Student: The target is holo-[acyl-carrier-protein] synthase from Pseudomonadota.

Target sequence: MIIGIGCDIVSVSRIKQAVESYGERFLKRIYTAHELARAPKGEQRYNYLAKRFAAKEALAKAMGTGIGAAIAFADIEVYNHESGAPGLRLLNDLALASDAVLHLSLADDAGMAQAYVIIEKR

Starting minibinder: MARRLIRELARELRAQGVDDPEGVYRIVRERIADPRVARYFAGIVLPFPYLTPNGSEEDEEQEAERLLGRIRANPALREWFRSQ

The two are predicted to dock like this:
Amino acid sequence: MIIGIGCDIVSVSRIKQAVESYGERFLKRIYTAHELARAPKGEQRYNYLAKRFAAKEALAKAMGTGIGAAIAFADIEVYNHESGAPGLRLLNDLALASDAVLHLSLADDAGMAQAYVIIEKR
Amino acid sequence: MARRLIRELARELRAQGVDDPEGVYRIVRERIADPRVARYFAGIVLPFPYLTPNGSEEDEEQEAERLLGRIRANPALREWFRSQ
Repeated sequence: MIIGIGCDIVSVSRIKQAVESYGERFLKRIYTAHELARAPKGEQRYNYLAKRFAAKEALAKAMGTGIGAAIAFADIEVYNHESGAPGLRLLNDLALASDAVLHLSLADDAGMAQAYVIIEKR
Repeated sequence: MARRLIRELARELRAQGVDDPEGVYRIVRERIADPRVARYFAGIVLPFPYLTPNGSEEDEEQEAERLLGRIRANPALREWFRSQ
């Protein structure tokens, strides 16, 4: 049963500006250490970061309760399955029901990053 | 009214150099008395100063418009803003 859906779109250049202006303060506030360690070098770095930012925003919309004091951006981790497909997980003992399944789709084009999240309860 | 509040809070957050979740919440509470609504809204505005580092009106307006989707997706925020 689908219990939530959300999407988000964000400008890659805004993520680049955030990194250029705030550096580690921005990166550590928004991304997990695992996400940062796997970030590509070179021109695809900001697309990678923007897609993950969009994914976390899309999850917040799908949850309806948002990201805040109970769940921080860095408590959400975007990862890749062995197939290469993207996935989402929560890192803390935060109550997204243990039988909830998160589905994630990512895209980027023309300087924009987009994410869709579906929350399914099985 | 939501866009104006987001921009005013962003300017306050930048002026005070506050970007941690509890600090952002405390500043939001100065404008929003309901603790639950303030907590949700703090999560929405926390990344805003990062994404508008130059503070230009155009950038702030564009980013604030994007964040309205977060407000519309949260029933408590949607209702609170309608009642203002």

All structures and binding effects here are computed predictions, not laboratory measurements.

The first trial is P47T. The binder's P47, in helix 3, rests against the target's F53 and F73. What happens?

Tutor: The swap is predicted to be severely damaging. No reliable bound arrangement emerges, so threonine's contacts are unknown. Its hydroxyl may be a poor match for those aromatic rings.

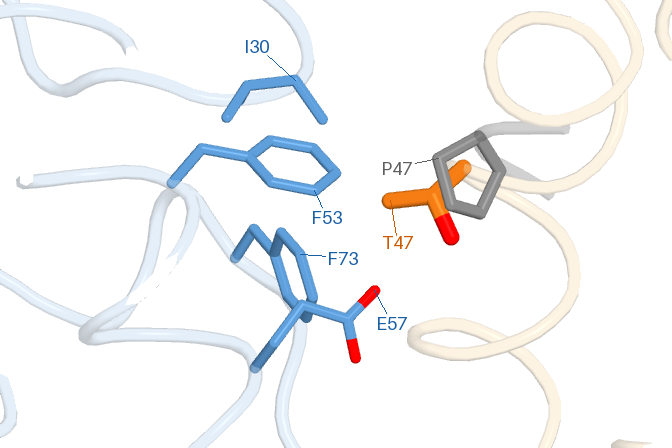
P47T beside the target's F53, E57 and F73, with the old side chain gray, the new one orange and target residues blue. Dashes in these pictures mark polar contacts in a single prediction; the discussion ignores those that don't recur across predictions.

Student: What about P47A, at that same contact with F53 and F73?

Tutor: It is expected to hurt badly, again leaving the binder's placement uncertain. Alanine is nonpolar, so polarity cannot explain both results. This design may rely on proline's shape or backbone constraint.

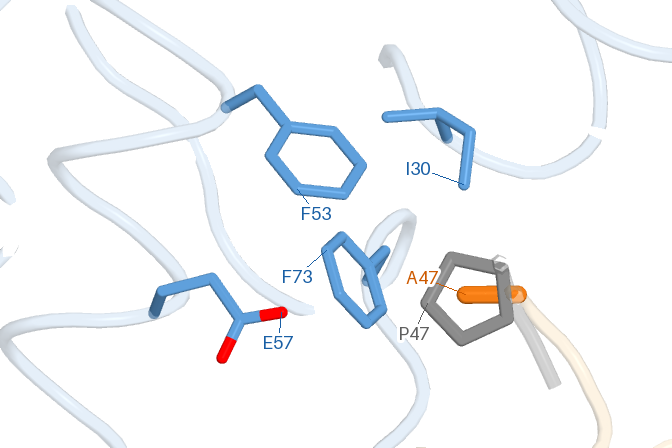
P47A near the target's F53, E57 and F73.

Student: Next come R14F and Y50F. The binder's R14, in helix 1, grazes the target's Y22, while Y50, in helix 3, lies against the target's Y22, F26 and R29.

Tutor: The predicted effect is strongly negative, with no trustworthy complex to inspect. Losing the tyrosine hydroxyl or the arginine's charge could matter, but the pair cannot be separated.

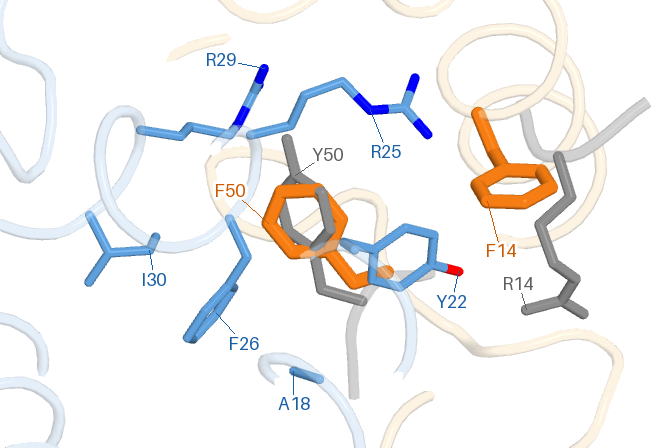
R14F and Y50F with the target's Y22, F26 and R29.

Student: And P47E with Y50W? P47 meets the target's F53 and F73, and Y50 its Y22, F26 and R29.

Tutor: Together they are predicted to diminish binding sharply. The binder has no dependable placement, and with two contact sites altered, neither swap can take the blame alone.

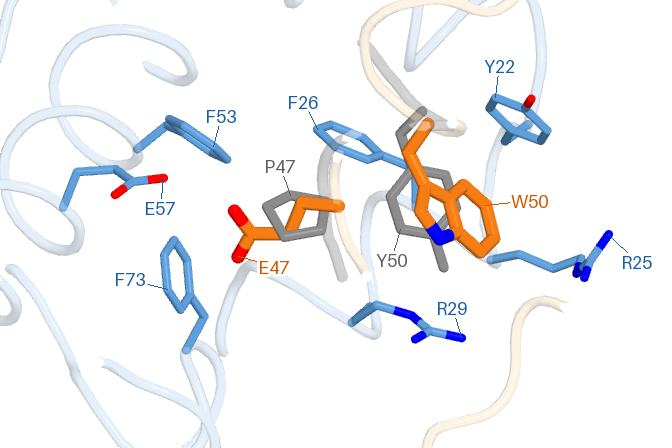
P47E and Y50W amid the target's Y22, F26, R29, F53 and F73.

Student: How do D20W and P21D fare? The binder's loop residue D20 brushes the target's R29, and P21, in helix 2, leans on it.

Tutor: They are expected to hurt. W20 still only brushes R29. D21 forms a salt bridge with it, but the binder's D19 loses its own, so the new charge seems merely to replace an existing pairing.

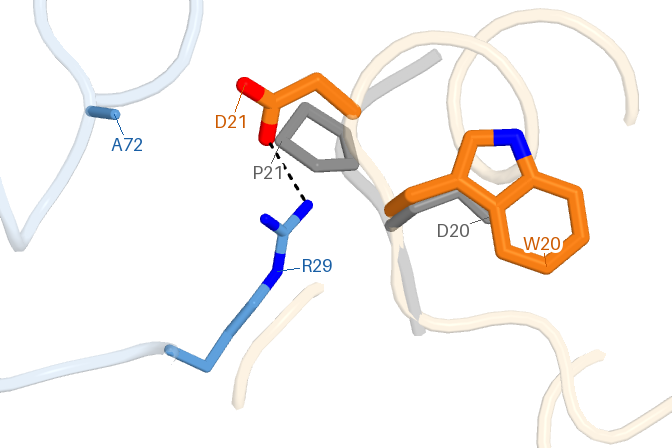
D20W and P21D near the target's R29.

Student: Then D19P with A73I? The binder's loop residue D19 forms salt bridges with the target's R25 and R29, plus a backbone hydrogen bond to R29. A73, in helix 4, touches the target's K61.

Tutor: The predicted effect is negative. P19 keeps only the backbone bond, and I73 still touches K61. Other contacts shift, including loss of the binder's R66 salt bridge to target E57. Removing an acid beside two arginines is a plausible cause, though it is not isolated.

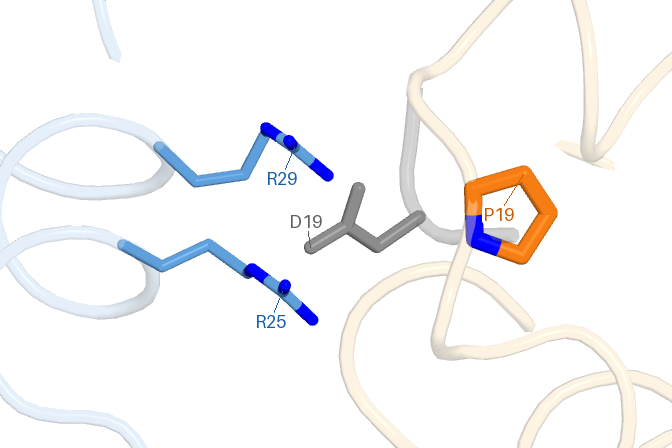
D19P beside the target's R25 and R29.

Student: Now P49Y and A76L. The binder's P49, in helix 3, skims the target's Y22, and A76, in helix 5, has no lasting contact.

Tutor: This pair is predicted to boost binding greatly and becomes the running best. Y49 settles against Y22, as does the binder's P53, while L76 makes no consistent contact. Better coverage of Y22 may contribute, as may replacing proline within a helix, but neither swap earns sole credit.

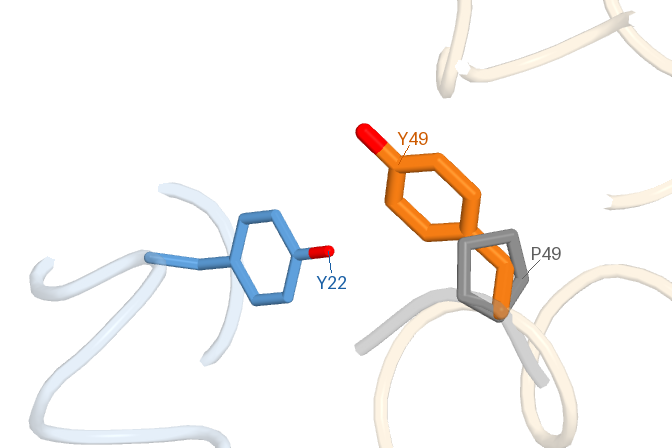
P49Y next to the target's Y22.

Student: What does P47E do on this running best, where P47 only lightly touches the target's F53 and E57?

Tutor: It is predicted to be advantageous and is carried forward. E47 contacts F73, although it sits near the like-charged E57. The binder's Y40 gains contacts with target I67 and G68, and N54 hydrogen-bonds to target Q17, while some contacts with the target's R29 and R14 disappear. A repositioned binder may outweigh the repulsion. The earlier trial containing P47E had a different background and included Y50W.

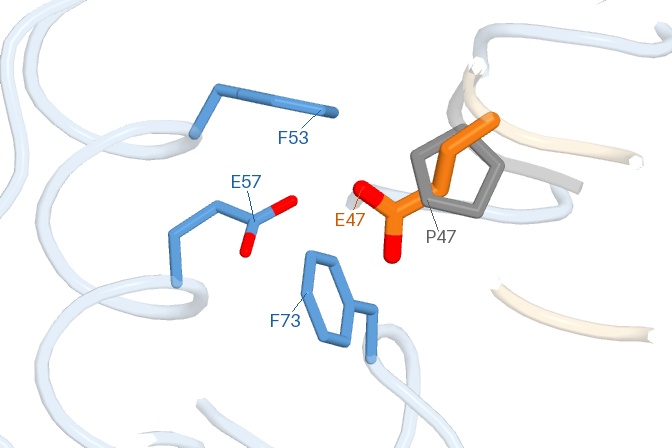
P47E with the target's F53, E57 and F73.

Student: What about E63A and R66F in helix 4? The binder's E63 forms a salt bridge with target R14, while R66 forms one with target D8 and lies against V10.

Tutor: They are expected to hurt severely, and no credible bound structure results. Both swaps remove a charge partner, which probably matters, although their shares are unknown.

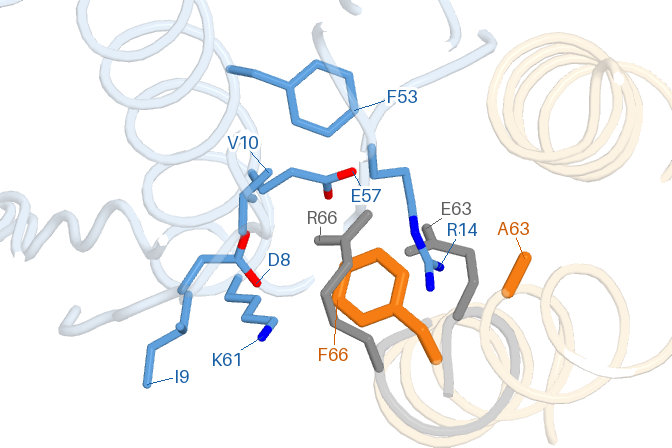
E63A and R66F near the target's D8, V10 and R14.

Student: And E63D with N74D? E63 has that bridge to target R14. The binder's loop residue N74 touches target G64 and hydrogen-bonds to its backbone.

Tutor: The pair is predicted to be highly damaging, leaving the binding geometry unresolved. Aspartate keeps the charge at 63 but shortens its reach, and at 74 it lacks asparagine's hydrogen-bond donor. Either could be responsible.

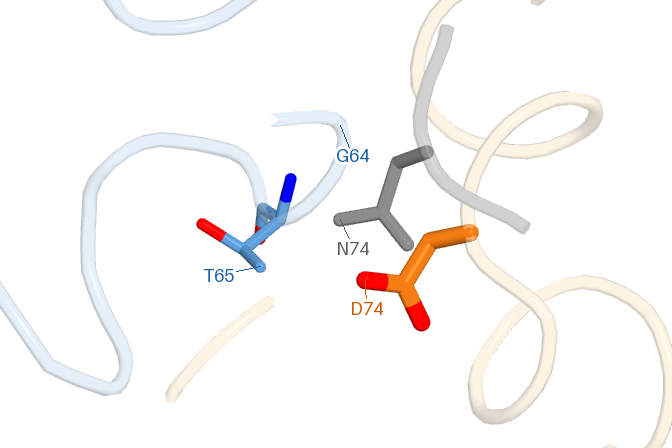
N74D beside the target's G64 and T65.

Student: Next are Y50W and L76I. In the running best, Y50 touches the target's Y22, F26 and R29 and hydrogen-bonds to R29, and L76 now rests on target T65.

Tutor: The predicted effect is heavily negative. W50 adds contacts with target R25 and I30 but loses the hydrogen bond, and I76 lets go of T65. The binder's P21 leaves R29, and Y40 leaves I67 and G68. The larger ring may push the binder out of place.

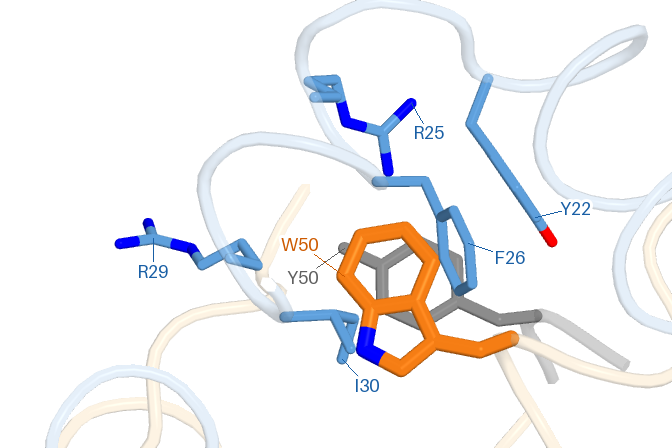
Y50W among the target's Y22, R25, F26, R29 and I30.

Student: How about Y50L, replacing the same ring against Y22, F26 and R29?

Tutor: That is predicted to diminish binding greatly. L50 still touches Y22 and F26 but loses both the contact and the hydrogen bond with R29. The binder's L46 picks up contact with R29, apparently without compensating. Hydrophobicity alone seems insufficient here.

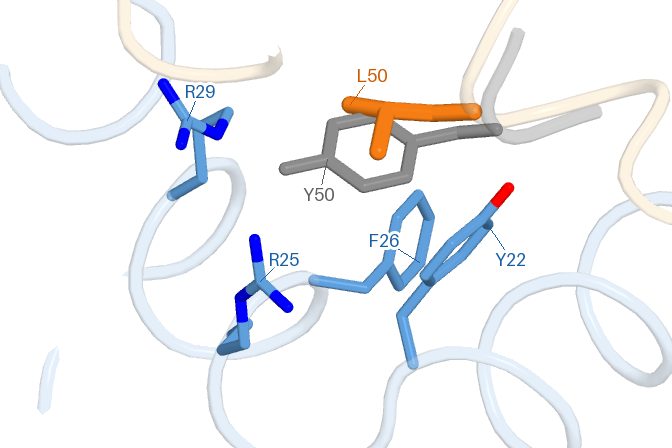
Y50L with the target's Y22, F26 and R29.

Student: Then L67I and G69N? These helix 4 residues just graze the target, L67 at E57 and G69 at K61.

Tutor: They are expected to hurt considerably. Neither new residue holds a contact. Among several shifts, the binder's N54 and N74 lose their hydrogen bonds to target Q17 and G64. Both replacements are relatively poor helix formers, though so is glycine, and the direct contacts do not explain so large an effect.

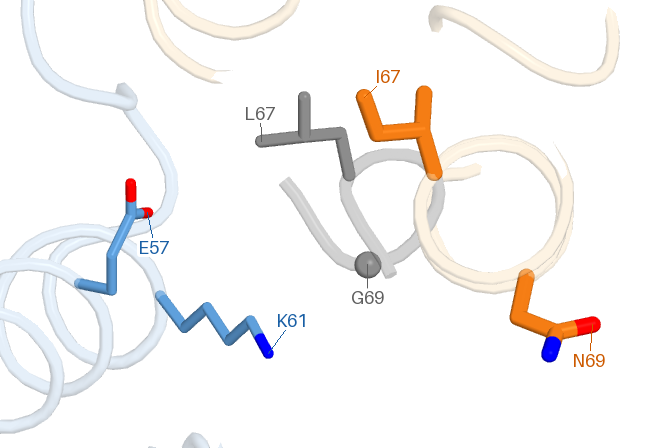
L67I and G69N near the target's E57 and K61.

Student: What happens with R70N? The binder's R70, in helix 4, stretches along the target's E57, A60 and K61 and forms a salt bridge with E57.

Tutor: A large negative effect is predicted. N70 manages only a hydrogen bond to E57, and the binder's Y40 slips off target I67 and G68. This site probably needs arginine's length as well as its charge.

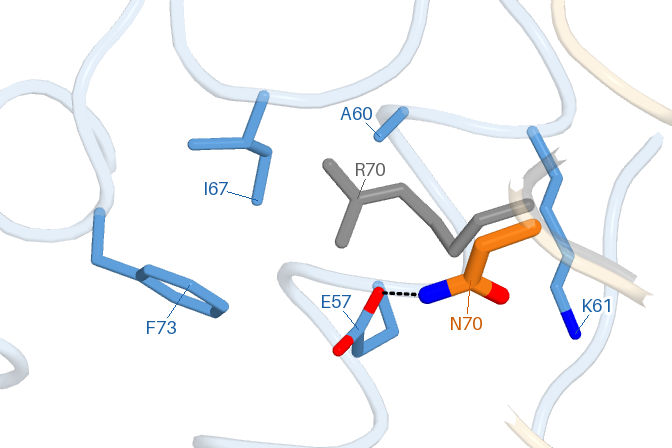
R70N beside the target's E57, A60 and K61.

Student: And R36Y? The binder's R36, in helix 3, has no persistent contact with the target.

Tutor: It is predicted to be tolerated, with essentially no change, and the running best stays. Y36 makes no lasting contact either, so the position probably lies outside the interface.

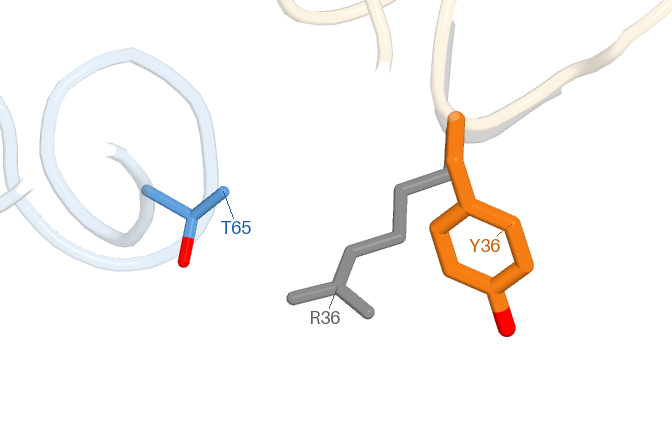
R36Y with the target's T65.

Student: What about Y49N and G69E? Y49 lies against target Y22, and G69 brushes target K61.

Tutor: The predicted effect is neutral, so neither is kept. N49 makes a backbone hydrogen bond with Y22, while E69 still only brushes K61. The binder's L51 and P53 lose contact with target F26 and Y22, respectively. A ring at 49 therefore seems dispensable, unless G69E masks its loss.

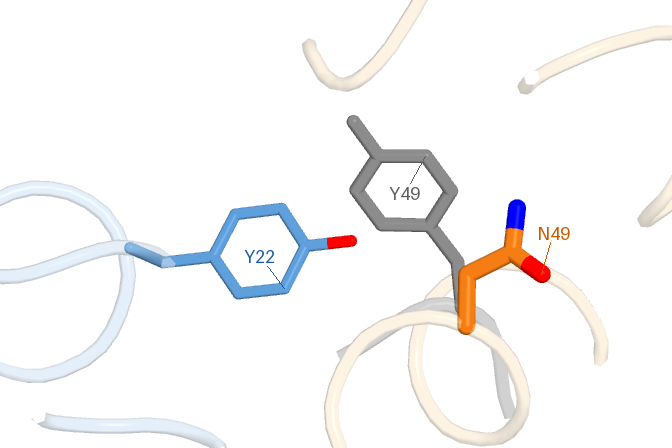
Y49N next to the target's Y22.

Student: And Y50W alone, replacing the tyrosine that contacts Y22 and F26 and hydrogen-bonds to R29?

Tutor: It is predicted to be very damaging. W50 additionally reaches target R25 but lacks that hydrogen bond. Despite some new polar contacts elsewhere, P21 again leaves R29, and Y40 leaves I67 and G68. So Y50W is enough for a large predicted loss without L76I, probably because this site suits tyrosine's size and hydroxyl.

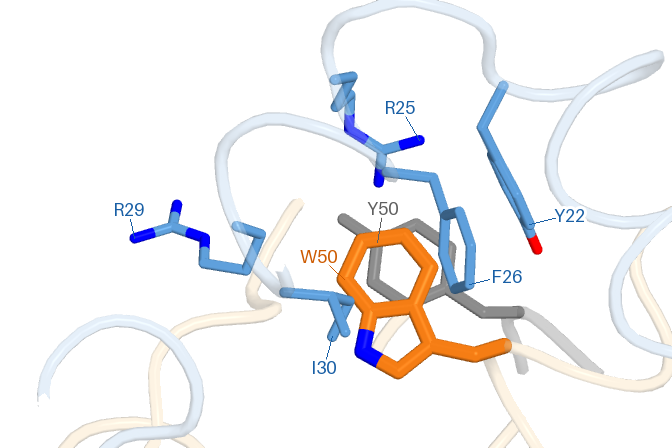
Y50W amid the target's Y22, R25, F26 and R29.

Student: Which design is best overall?

Tutor: The one carrying P47E, P49Y and A76L. It is predicted to bind far better than the start, and its interface is modelled with confidence.

Final sequence: MARRLIRELARELRAQGVDDPEGVYRIVRERIADPRVARYFAGIVLEFYYLTPNGSEEDEEQEAERLLGRIRANPLLREWFRSQ

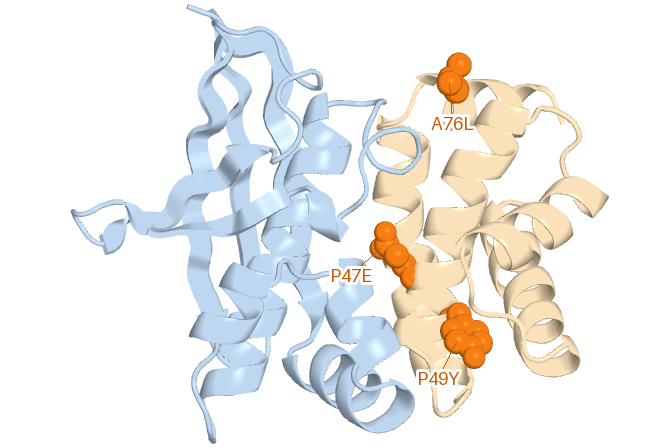
The whole final complex, with the target pale blue, the binder pale orange and side chains that differ from the start as orange spheres.

Student: What does this target want from a binder?

Tutor: The predictions most clearly favor tyrosine at binder position 50, covering the target's Y22 and F26 while hydrogen-bonding to R29, and arginine at 70, reaching target E57. Paired swaps also support keeping D19 opposite target R25, E63 opposite target R14, R66 opposite target D8, and N74 donating a hydrogen bond to the target's G64 backbone.

The binder's Y40 covers the target loop from T65 to A69, and L51 meets target R14, F26 and F53, though neither is varied here. Position 47 appears to depend on context, with glutamate favored once Y49 and L76 are present. Positions 36 and 49 look more permissive.

The predictions argue against tryptophan or leucine at 50, asparagine at 70, threonine or alanine at 47 in the starting design, and removing charge partners along helix 4. An extra contact is no guarantee of better predicted binding when it displaces others.